The binder covered a largely helical surface of an endonuclease domain-containing protein from Micrococcus, where a patch of aromatic and aliphatic side chains lay among arginines and a few acidic residues. The target sequence shown may be a single domain of that protein.

Target: MRTARAVLERMRVGADSPYETFLRLALVDAGLPEPHLQARPRAEEWDCPEVDLYVAEADVALQYDGESHLTPERQAADARRDAWLLARGCPTLRVNRLDHREGYRRVIGLVRDRLEQTDGPGGP

Starting design, an 82-residue minibinder: SEEEEAEREEREARRLFEEAARREGFDEGEIRSVLEYLEDPPARPLPERLFRRILRSGRLGRAFFDFLAAMEARAEAEAAAQ

Co-folded model of the target and the binder:
Amino acid sequence: MRTARAVLERMRVGADSPYETFLRLALVDAGLPEPHLQARPRAEEWDCPEVDLYVAEADVALQYDGESHLTPERQAADARRDAWLLARGCPTLRVNRLDHREGYRRVIGLVRDRLEQTDGPGGP
Amino acid sequence: SEEEEAEREEREARRLFEEAARREGFDEGEIRSVLEYLEDPPARPLPERLFRRILRSGRLGRAFFDFLAAMEARAEAEAAAQ
Repeated sequence: MRTARAVLERMRVGADSPYETFLRLALVDAGLPEPHLQARPRAEEWDCPEVDLYVAEADVALQYDGESHLTPERQAADARRDAWLLARGCPTLRVNRLDHREGYRRVIGLVRDRLEQTDGPGGP
Repeated sequence: SEEEEAEREEREARRLFEEAARREGFDEGEIRSVLEYLEDPPARPLPERLFRRILRSGRLGRAFFDFLAAMEARAEAEAAAQ
């Protein structure tokens, strides 16, 4: 197993994923709070799903848009996870190949906008 | 084959990344450090300064992510062939 299997494992399991590292650093370099990796946004609930990155201050999950849409079962599982979190006020942003190639500008902007809107309970 | 095509595409993406890095003033040691970070297990952590330089250059950043995508595609092709 050359680095191919290691790359797949790092994408799914560890905080050492190159994609996760770049996204984390891009957010921090843009002045946003450090995201939590492989996090459960509602850890007090036993059935809370795990997400790739979580920006607690904005209460937003970030998920890589990979091969998860290749099967109906995987697509359904992703939809359940997103709906579970959304029902609790935590939307999911999908990070795709264009985001990586564009330096995450779209994702940074959306997180920043949400962060400013979630600072107070009486936001617009 | 899909494996052979994925391997060729990875090699080309690596070459393009190396060219972009050299254009951005990376020396051979810095390029080696990035490649060693991508090994399994990583032979070294990538210095945060290098990551920021990659992220801040649109051309180098695109080349780097194309290389990562090609590595992932190769890994998937190899796994599917098992």

All structures and effects on binding described here were computed, and none was measured.

At the start, the binder's third and fourth helices surrounded target F22 with F51, I54, L55, F64 and F65, while Y37 and L38 of its second helix rested on target P18. Binder R52 and R56 formed salt bridges with target D29, as did binder D66 with target R101. Each variant added one or two binder mutations to the best design so far.

F51→L, in the third helix, was predicted to be neutral. The phenylalanine had lain against target T21 and F22, and the leucine touched F22 and L25, while binder F65 picked up target R101. One hydrophobic side chain apparently served as well as the other, and the starting design stayed.

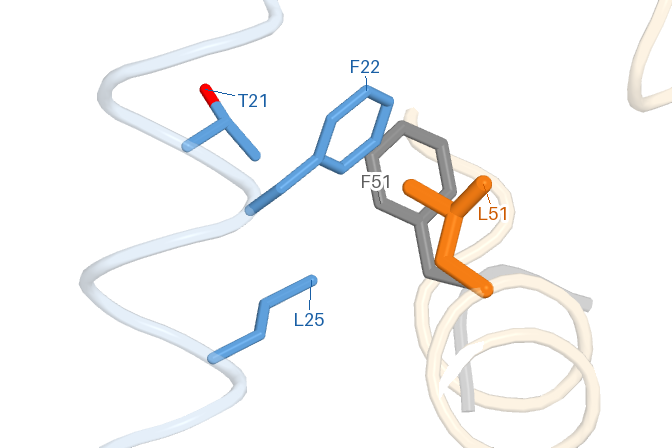
F51→L beside target T21, F22 and L25, with the old side chain gray, the new one orange and target residues blue. These views use one predicted model apiece and draw its polar contacts as dashes; the text follows the consensus of the predictions, so the two can differ.

Pairing P42→D in a loop with A75→Y in the fourth helix left predicted affinity about the same. The proline had only grazed target R10, whereas the aspartate formed a salt bridge with it but also approached the like charge of target D16. The tyrosine extended alanine's contacts with target A4 and L8 to V7 and M11. Gains and repulsion may have cancelled, and neither mutation was kept.

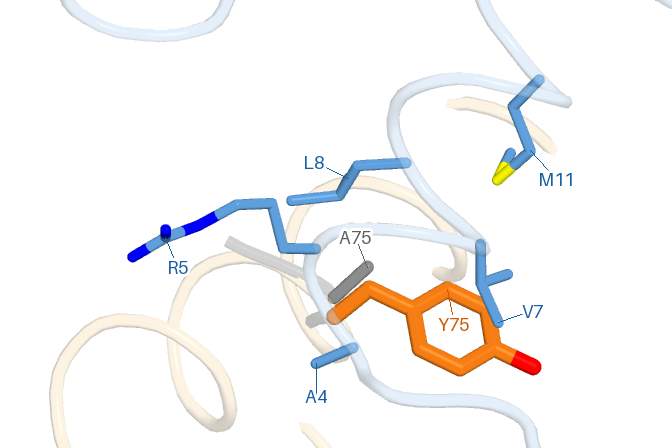
A75→Y with target A4, R5, V7, L8 and M11.

R74→Q, in the fourth helix, made no appreciable difference in silico and was set aside. The arginine had scarcely reached target A4, and the glutamine found no lasting partner, suggesting a peripheral position. Elsewhere, binder P41 met target R10 and binder F65 left target Y19.

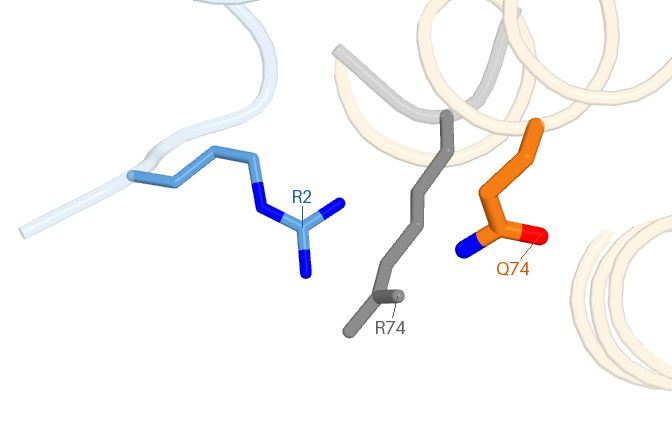
R74→Q shown with target R2.

With D66→F in the fourth helix, predicted affinity fell. The aspartate had paired with target R101, a charge that phenylalanine cannot balance. Losing that salt bridge was a plausible cause, although the variant could not be placed reliably on the target.

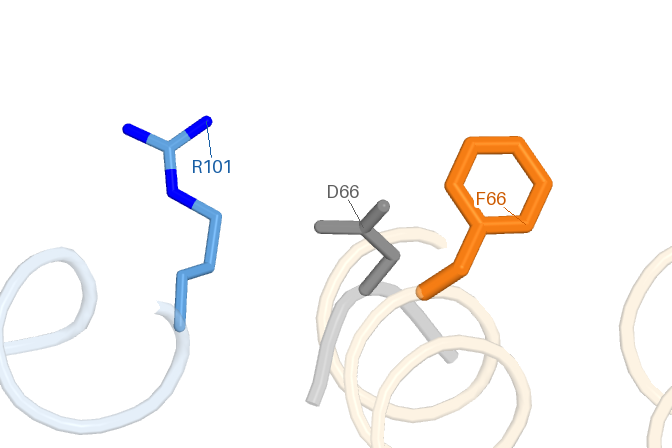
D66→F shown with target R101.

The variant combining R56→L in the third helix with E72→L in the fourth was less likely to bind, by the model. Leucine could reproduce neither the arginine's salt bridge to target D29 nor the glutamate's hydrogen bond to target Y19. Either loss might have mattered, and the new arrangement was too uncertain to interpret.

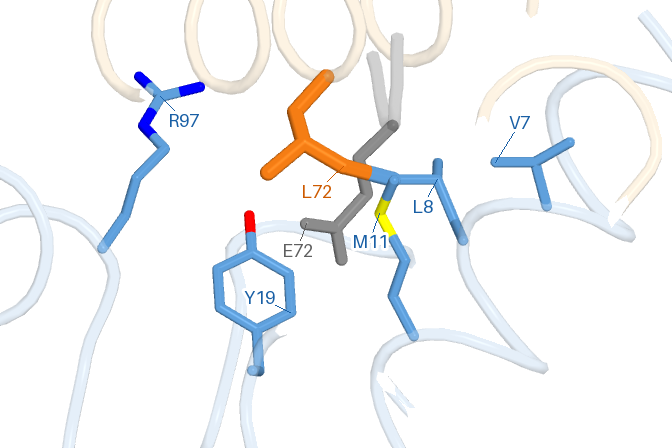
E72→L with target V7, L8, M11, Y19 and R97.

D66→E underperformed the starting design in silico. Glutamate preserved the charge that had paired with target R101 and added only a methylene group, yet no trustworthy binding geometry emerged. Together with the phenylalanine result, this suggested that aspartate's short reach mattered and that charge alone was insufficient.

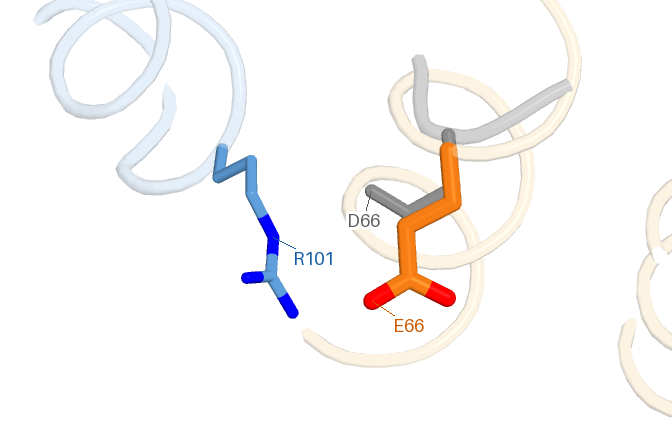
D66→E laid onto the earlier design's pose, with target R101.

Predicted affinity rose with R62→A and A79→L, both in the fourth helix. The arginine had leaned on target R101, which the alanine hardly reached. Position 79, previously without a steady partner, now packed against target A4, and binder E39 gained a backbone hydrogen bond to target R10. Separating two positive charges could have helped, as could the added hydrophobic contact, but their shares were unresolved. This variant became the best design so far.

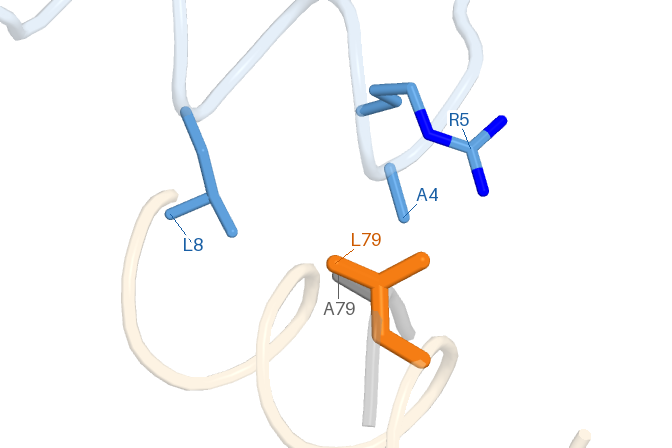
A79→L with target A4, R5 and L8.

F65→W, in the fourth helix of that new design, was predicted to be deleterious. Tryptophan retained phenylalanine's contacts with target Y19, F22 and H100, added R101 and Y104, and donated a hydrogen bond to the H100 backbone. These contacts did not explain the decline, a reminder that touching more of the target need not mean a better fit.

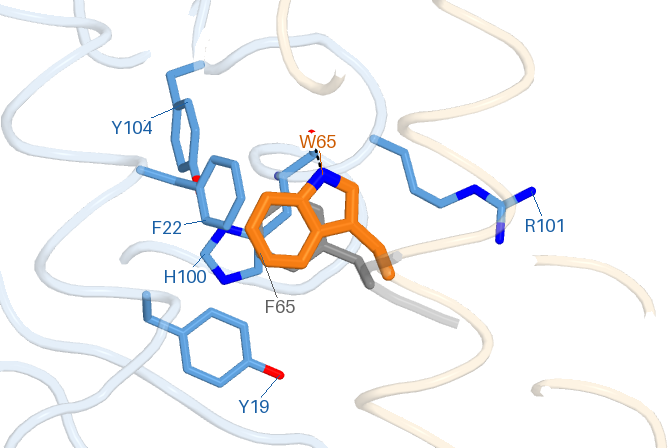
F65→W among target Y19, F22, H100, R101 and Y104.

Predicted affinity was lower when the loop mutation D40→N accompanied F65→H. The asparagine lost aspartate's contact with target A6. The histidine left target Y19 and F22 to lie against R97, H100 and R101, hydrogen bonding to the R97 backbone. Binder R56 gained a salt bridge to target D29, but binder L55 and E72 lost target Y104 and L8, respectively. A smaller, more polar ring may have suited the aromatic patch poorly, though its effect was not isolated.

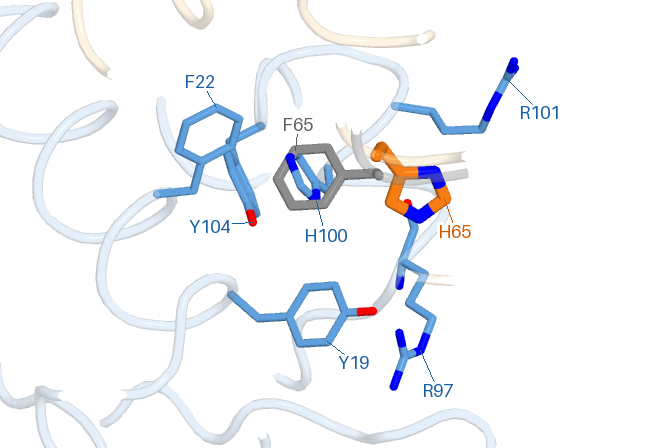
F65→H among target Y19, F22, R97, H100, R101 and Y104.

Together, F51→N and F64→V made the design far less likely to bind, by the model. In the best design so far, binder F51 touched target P18, T21, F22 and L25, and F64 met F22 from the fourth helix. Removing both rings may have left target F22 poorly covered. The modelled complex was unreliable, however, and neither mutation could be blamed alone.

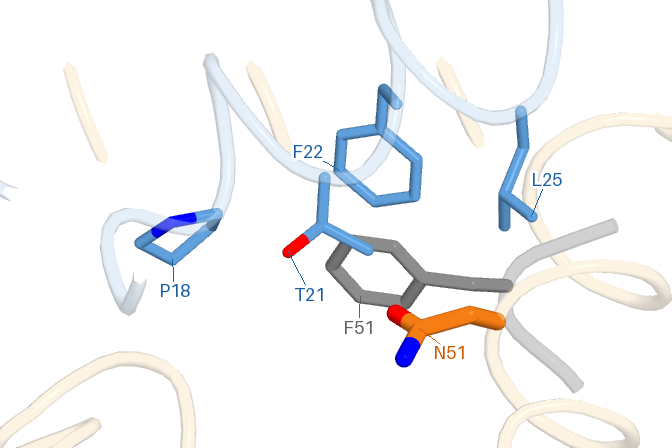
F51→N with target P18, T21, F22 and L25.

L68→K with L79→V, both in the fourth helix, left predicted affinity essentially level. The lysine kept target Y19 and exchanged M11 for P18, presumably using its hydrocarbon stem, while the valine kept target A4 and added R5. The binder also shifted: its Y37 lost target R10, its D40 and D66 formed salt bridges with target R10 and R97, and its F64 reached target P18. These exchanges seemed to balance, and the variant was not retained.

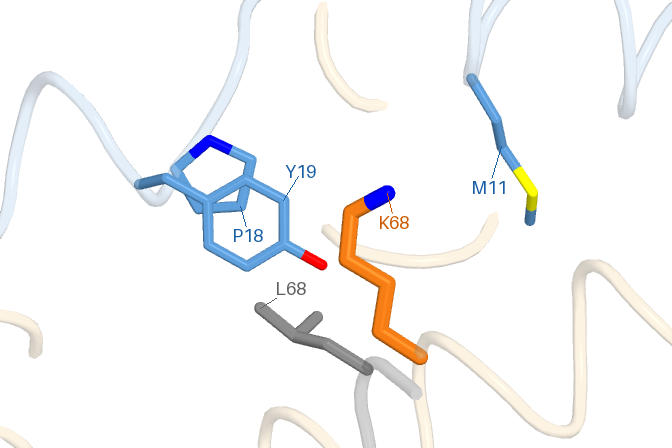
L68→K with target M11, P18 and Y19.

The third-helix pair R52→Y and L55→W underperformed in silico. The tyrosine stayed against target L25 but gave up arginine's salt bridge to D29. The tryptophan hydrogen bonded to target D29 and traded L25 for G103, while keeping F22, A26 and Y104. The hydrogen bond may have been a poor substitute for the charge pair, or the indole too bulky for leucine's place.

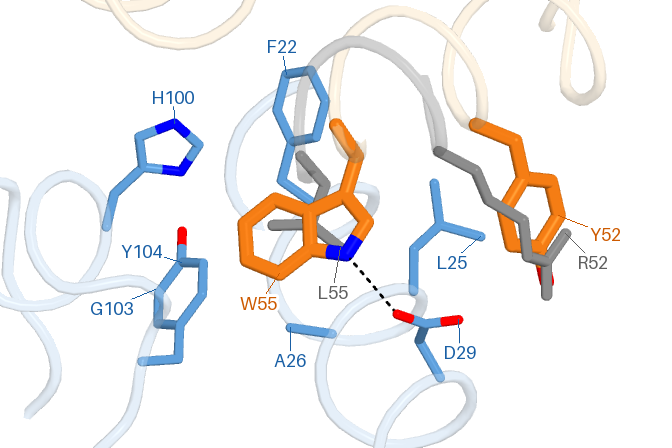
L55→W and R52→Y with target F22, L25, A26, D29, H100, G103 and Y104.

G61→R, in the fourth helix, was predicted to be beneficial. Glycine had made no steady contact, whereas arginine lay against target R101 and G103 and hydrogen bonded to the R101 backbone. The gain probably came from this added reach, since a backbone carbonyl can accept a hydrogen bond even when its own residue is positively charged. The mutation was carried forward.

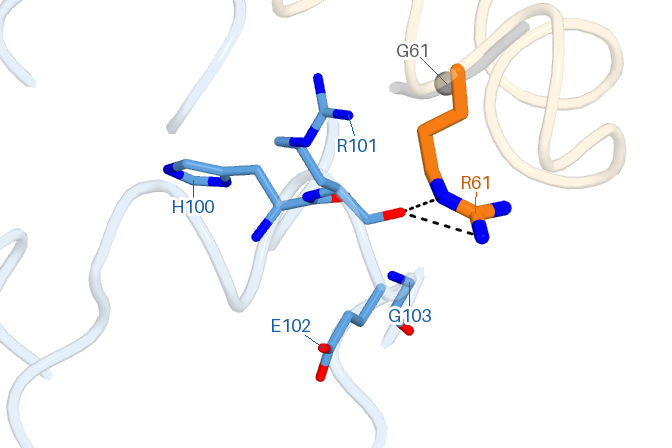
G61→R with target H100, R101, E102 and G103.

Combining F51→A with the reversal R61→G produced little change in predicted affinity. Glycine surrendered the contacts with target R101 and G103. Alanine kept target F22 but lost T21 and L25, and binder L46 also met F22. Because the reversal alone would have undone a gain, the alanine may have compensated, implying that position 51 did not need its ring. The best design so far kept F51 and R61.

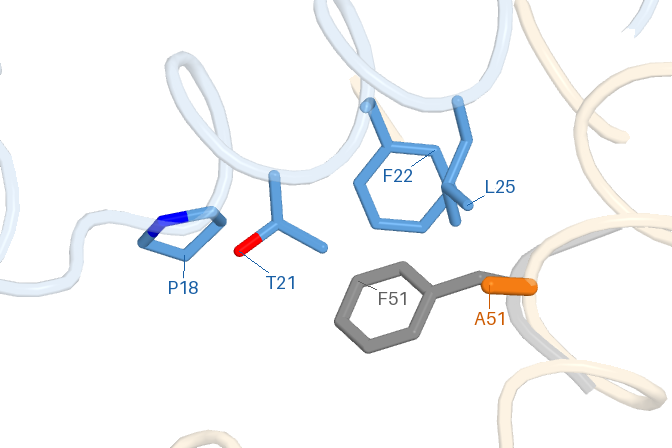
F51→A with target P18, T21, F22 and L25.

A variant carrying E12→R in the first helix and F51→E outperformed the best design so far in silico. Position 12 had no stable target contact before or after, and the glutamate held only target F22, dropping T21 and L25. Elsewhere, binder L38, D40 and M71 gained contacts with target P18, R10 and V7, respectively. The local contacts offered no clear explanation, though the wider interface may have settled more favorably. Both mutations were kept, with neither credited alone.

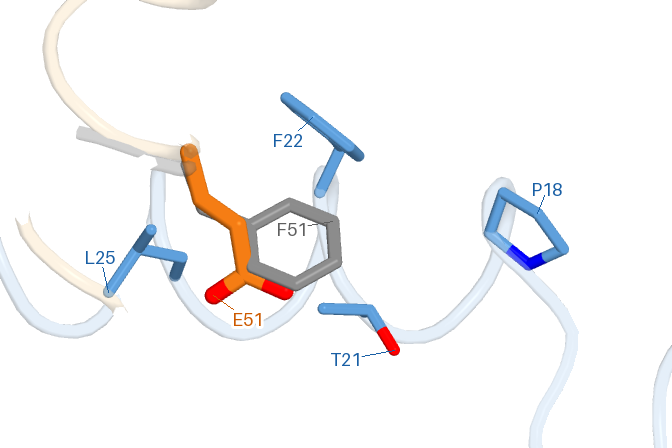
F51→E with target P18, T21, F22 and L25.

D40→H and E51→M were jointly predicted to be neutral. The histidine kept target A6 and R10, lost E9 and hydrogen bonded to the A6 backbone. The methionine recovered target T21 and L25 alongside F22. Meanwhile binder L55, L68 and M71 lost target Y104, M11 and V7, respectively, perhaps offsetting those additions. D40 and E51 stayed.

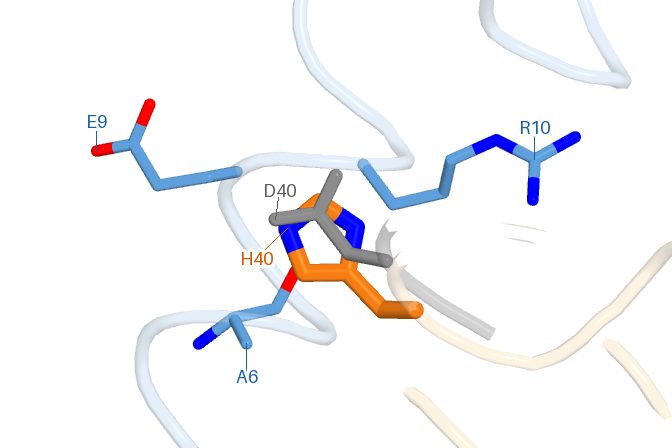
D40→H with target A6, E9 and R10.

On introducing L55→Y in the third helix and M71→I in the fourth, predicted affinity fell sharply. The tyrosine kept leucine's partners and added target D29, but the isoleucine only skimmed target V7 and M11, where methionine had packed. Binder Y37 and E39 lost their backbone hydrogen bonds to target R10, and binder L38 left target P18, although binder R56 paired with target D29. Extra bulk at one site or shorter reach at the other may have unsettled the interface.

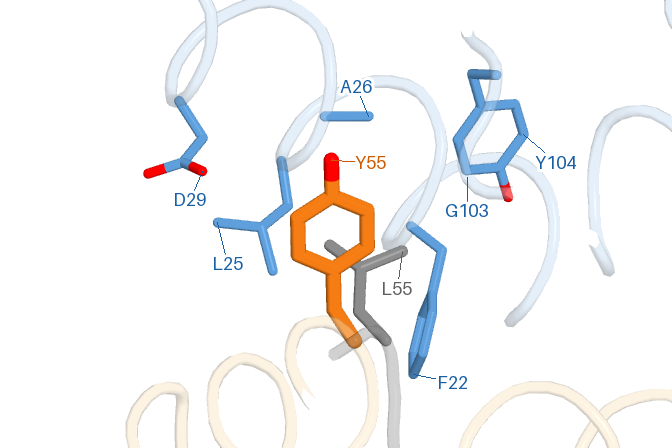
L55→Y with target F22, L25, A26, D29, G103 and Y104.

L38→F in the second helix, with E48→D in the third, was predicted to be strongly deleterious. Position 38 moved from target P18 to M11. The aspartate formed a salt bridge with target R24, which glutamate had only brushed, and touched L25. Binder Y37 and R56 gained polar links to target D16 and D29, while binder D40, M71 and L79 lost target R10, V7 and R5. The new polar contacts apparently could not make up for the disturbed packing, but either mutation could have been responsible.

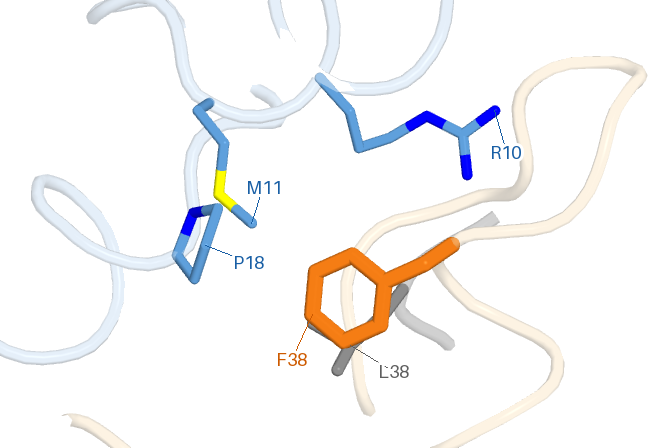
L38→F with target R10, M11 and P18.

Y37→E in the second helix, combined with F65→W, gave a much lower predicted affinity. The glutamate formed a salt bridge with target R10, replacing a backbone hydrogen bond to that residue and tyrosine's packing against P18. The tryptophan left target F22 and added R97 and R101. Binder L38, E39 and D40 lost their holds on target P18, R10 and A6, despite new links from binder D40 and R56 to target M1 and D29. Tryptophan had already been unfavorable alone, so the decline could not be assigned wholly to Y37→E.

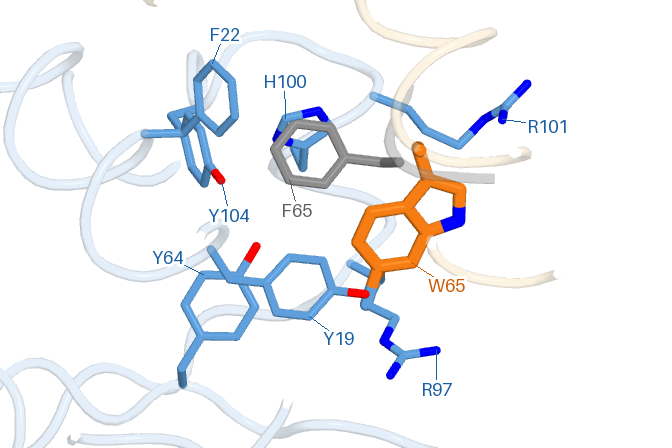
F65→W with target Y19, F22, Y64, R97, H100, R101 and Y104.

The best design overall carried E12→R, F51→E, G61→R, R62→A and A79→L. Its predicted affinity was far higher than that of the starting design, and its interface was modelled with confidence.

Final design: SEEEEAEREERRARRLFEEAARREGFDEGEIRSVLEYLEDPPARPLPERLERRILRSGRLRAAFFDFLAAMEARAEAELAAQ

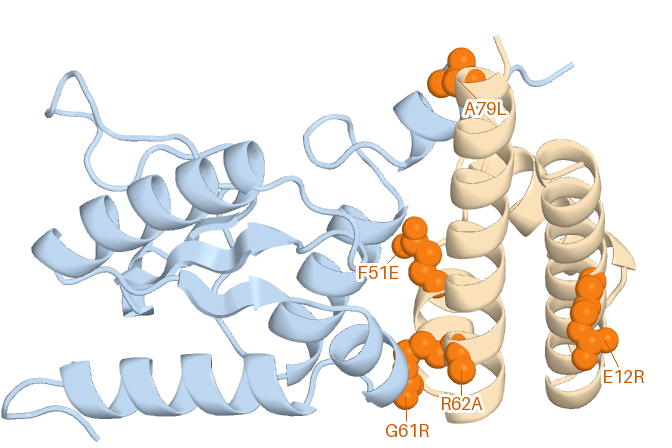
The whole final complex, with the target pale blue, the binder pale orange and side chains that differ from the start as orange spheres.

Against this target, the predictions favored a closely fitted hydrophobic center, with binder I54, L55, F64 and F65 around target F22. Phenylalanine was preferred to tryptophan at 65, and both variants with an aromatic residue at 55 fared worse, though each carried a second mutation. Binder position 51 was permissive: leucine, alanine, glutamate and methionine all appeared in variants that held level or improved. Beside this center, the favored design kept binder Y37 and L38 on target P18 and backbone hydrogen bonds to target R10. It also laid nonpolar L68, M71, A75 and L79 along the target helix spanning A4 to M11.

Around the rim, the predictions favored specific polar side chains on the binder: aspartate at 66 for the charge of target R101, and arginine at 61 for its backbone. With less direct support, they also favored keeping binder R52 at target D29 and binder E72 at target Y19. They argued against lengthening or replacing the binder's D66, removing its rings at 51 and 64 together, enlarging its already fitted hydrophobic side chains, and accepting a new salt bridge or hydrogen bond at the expense of existing packing.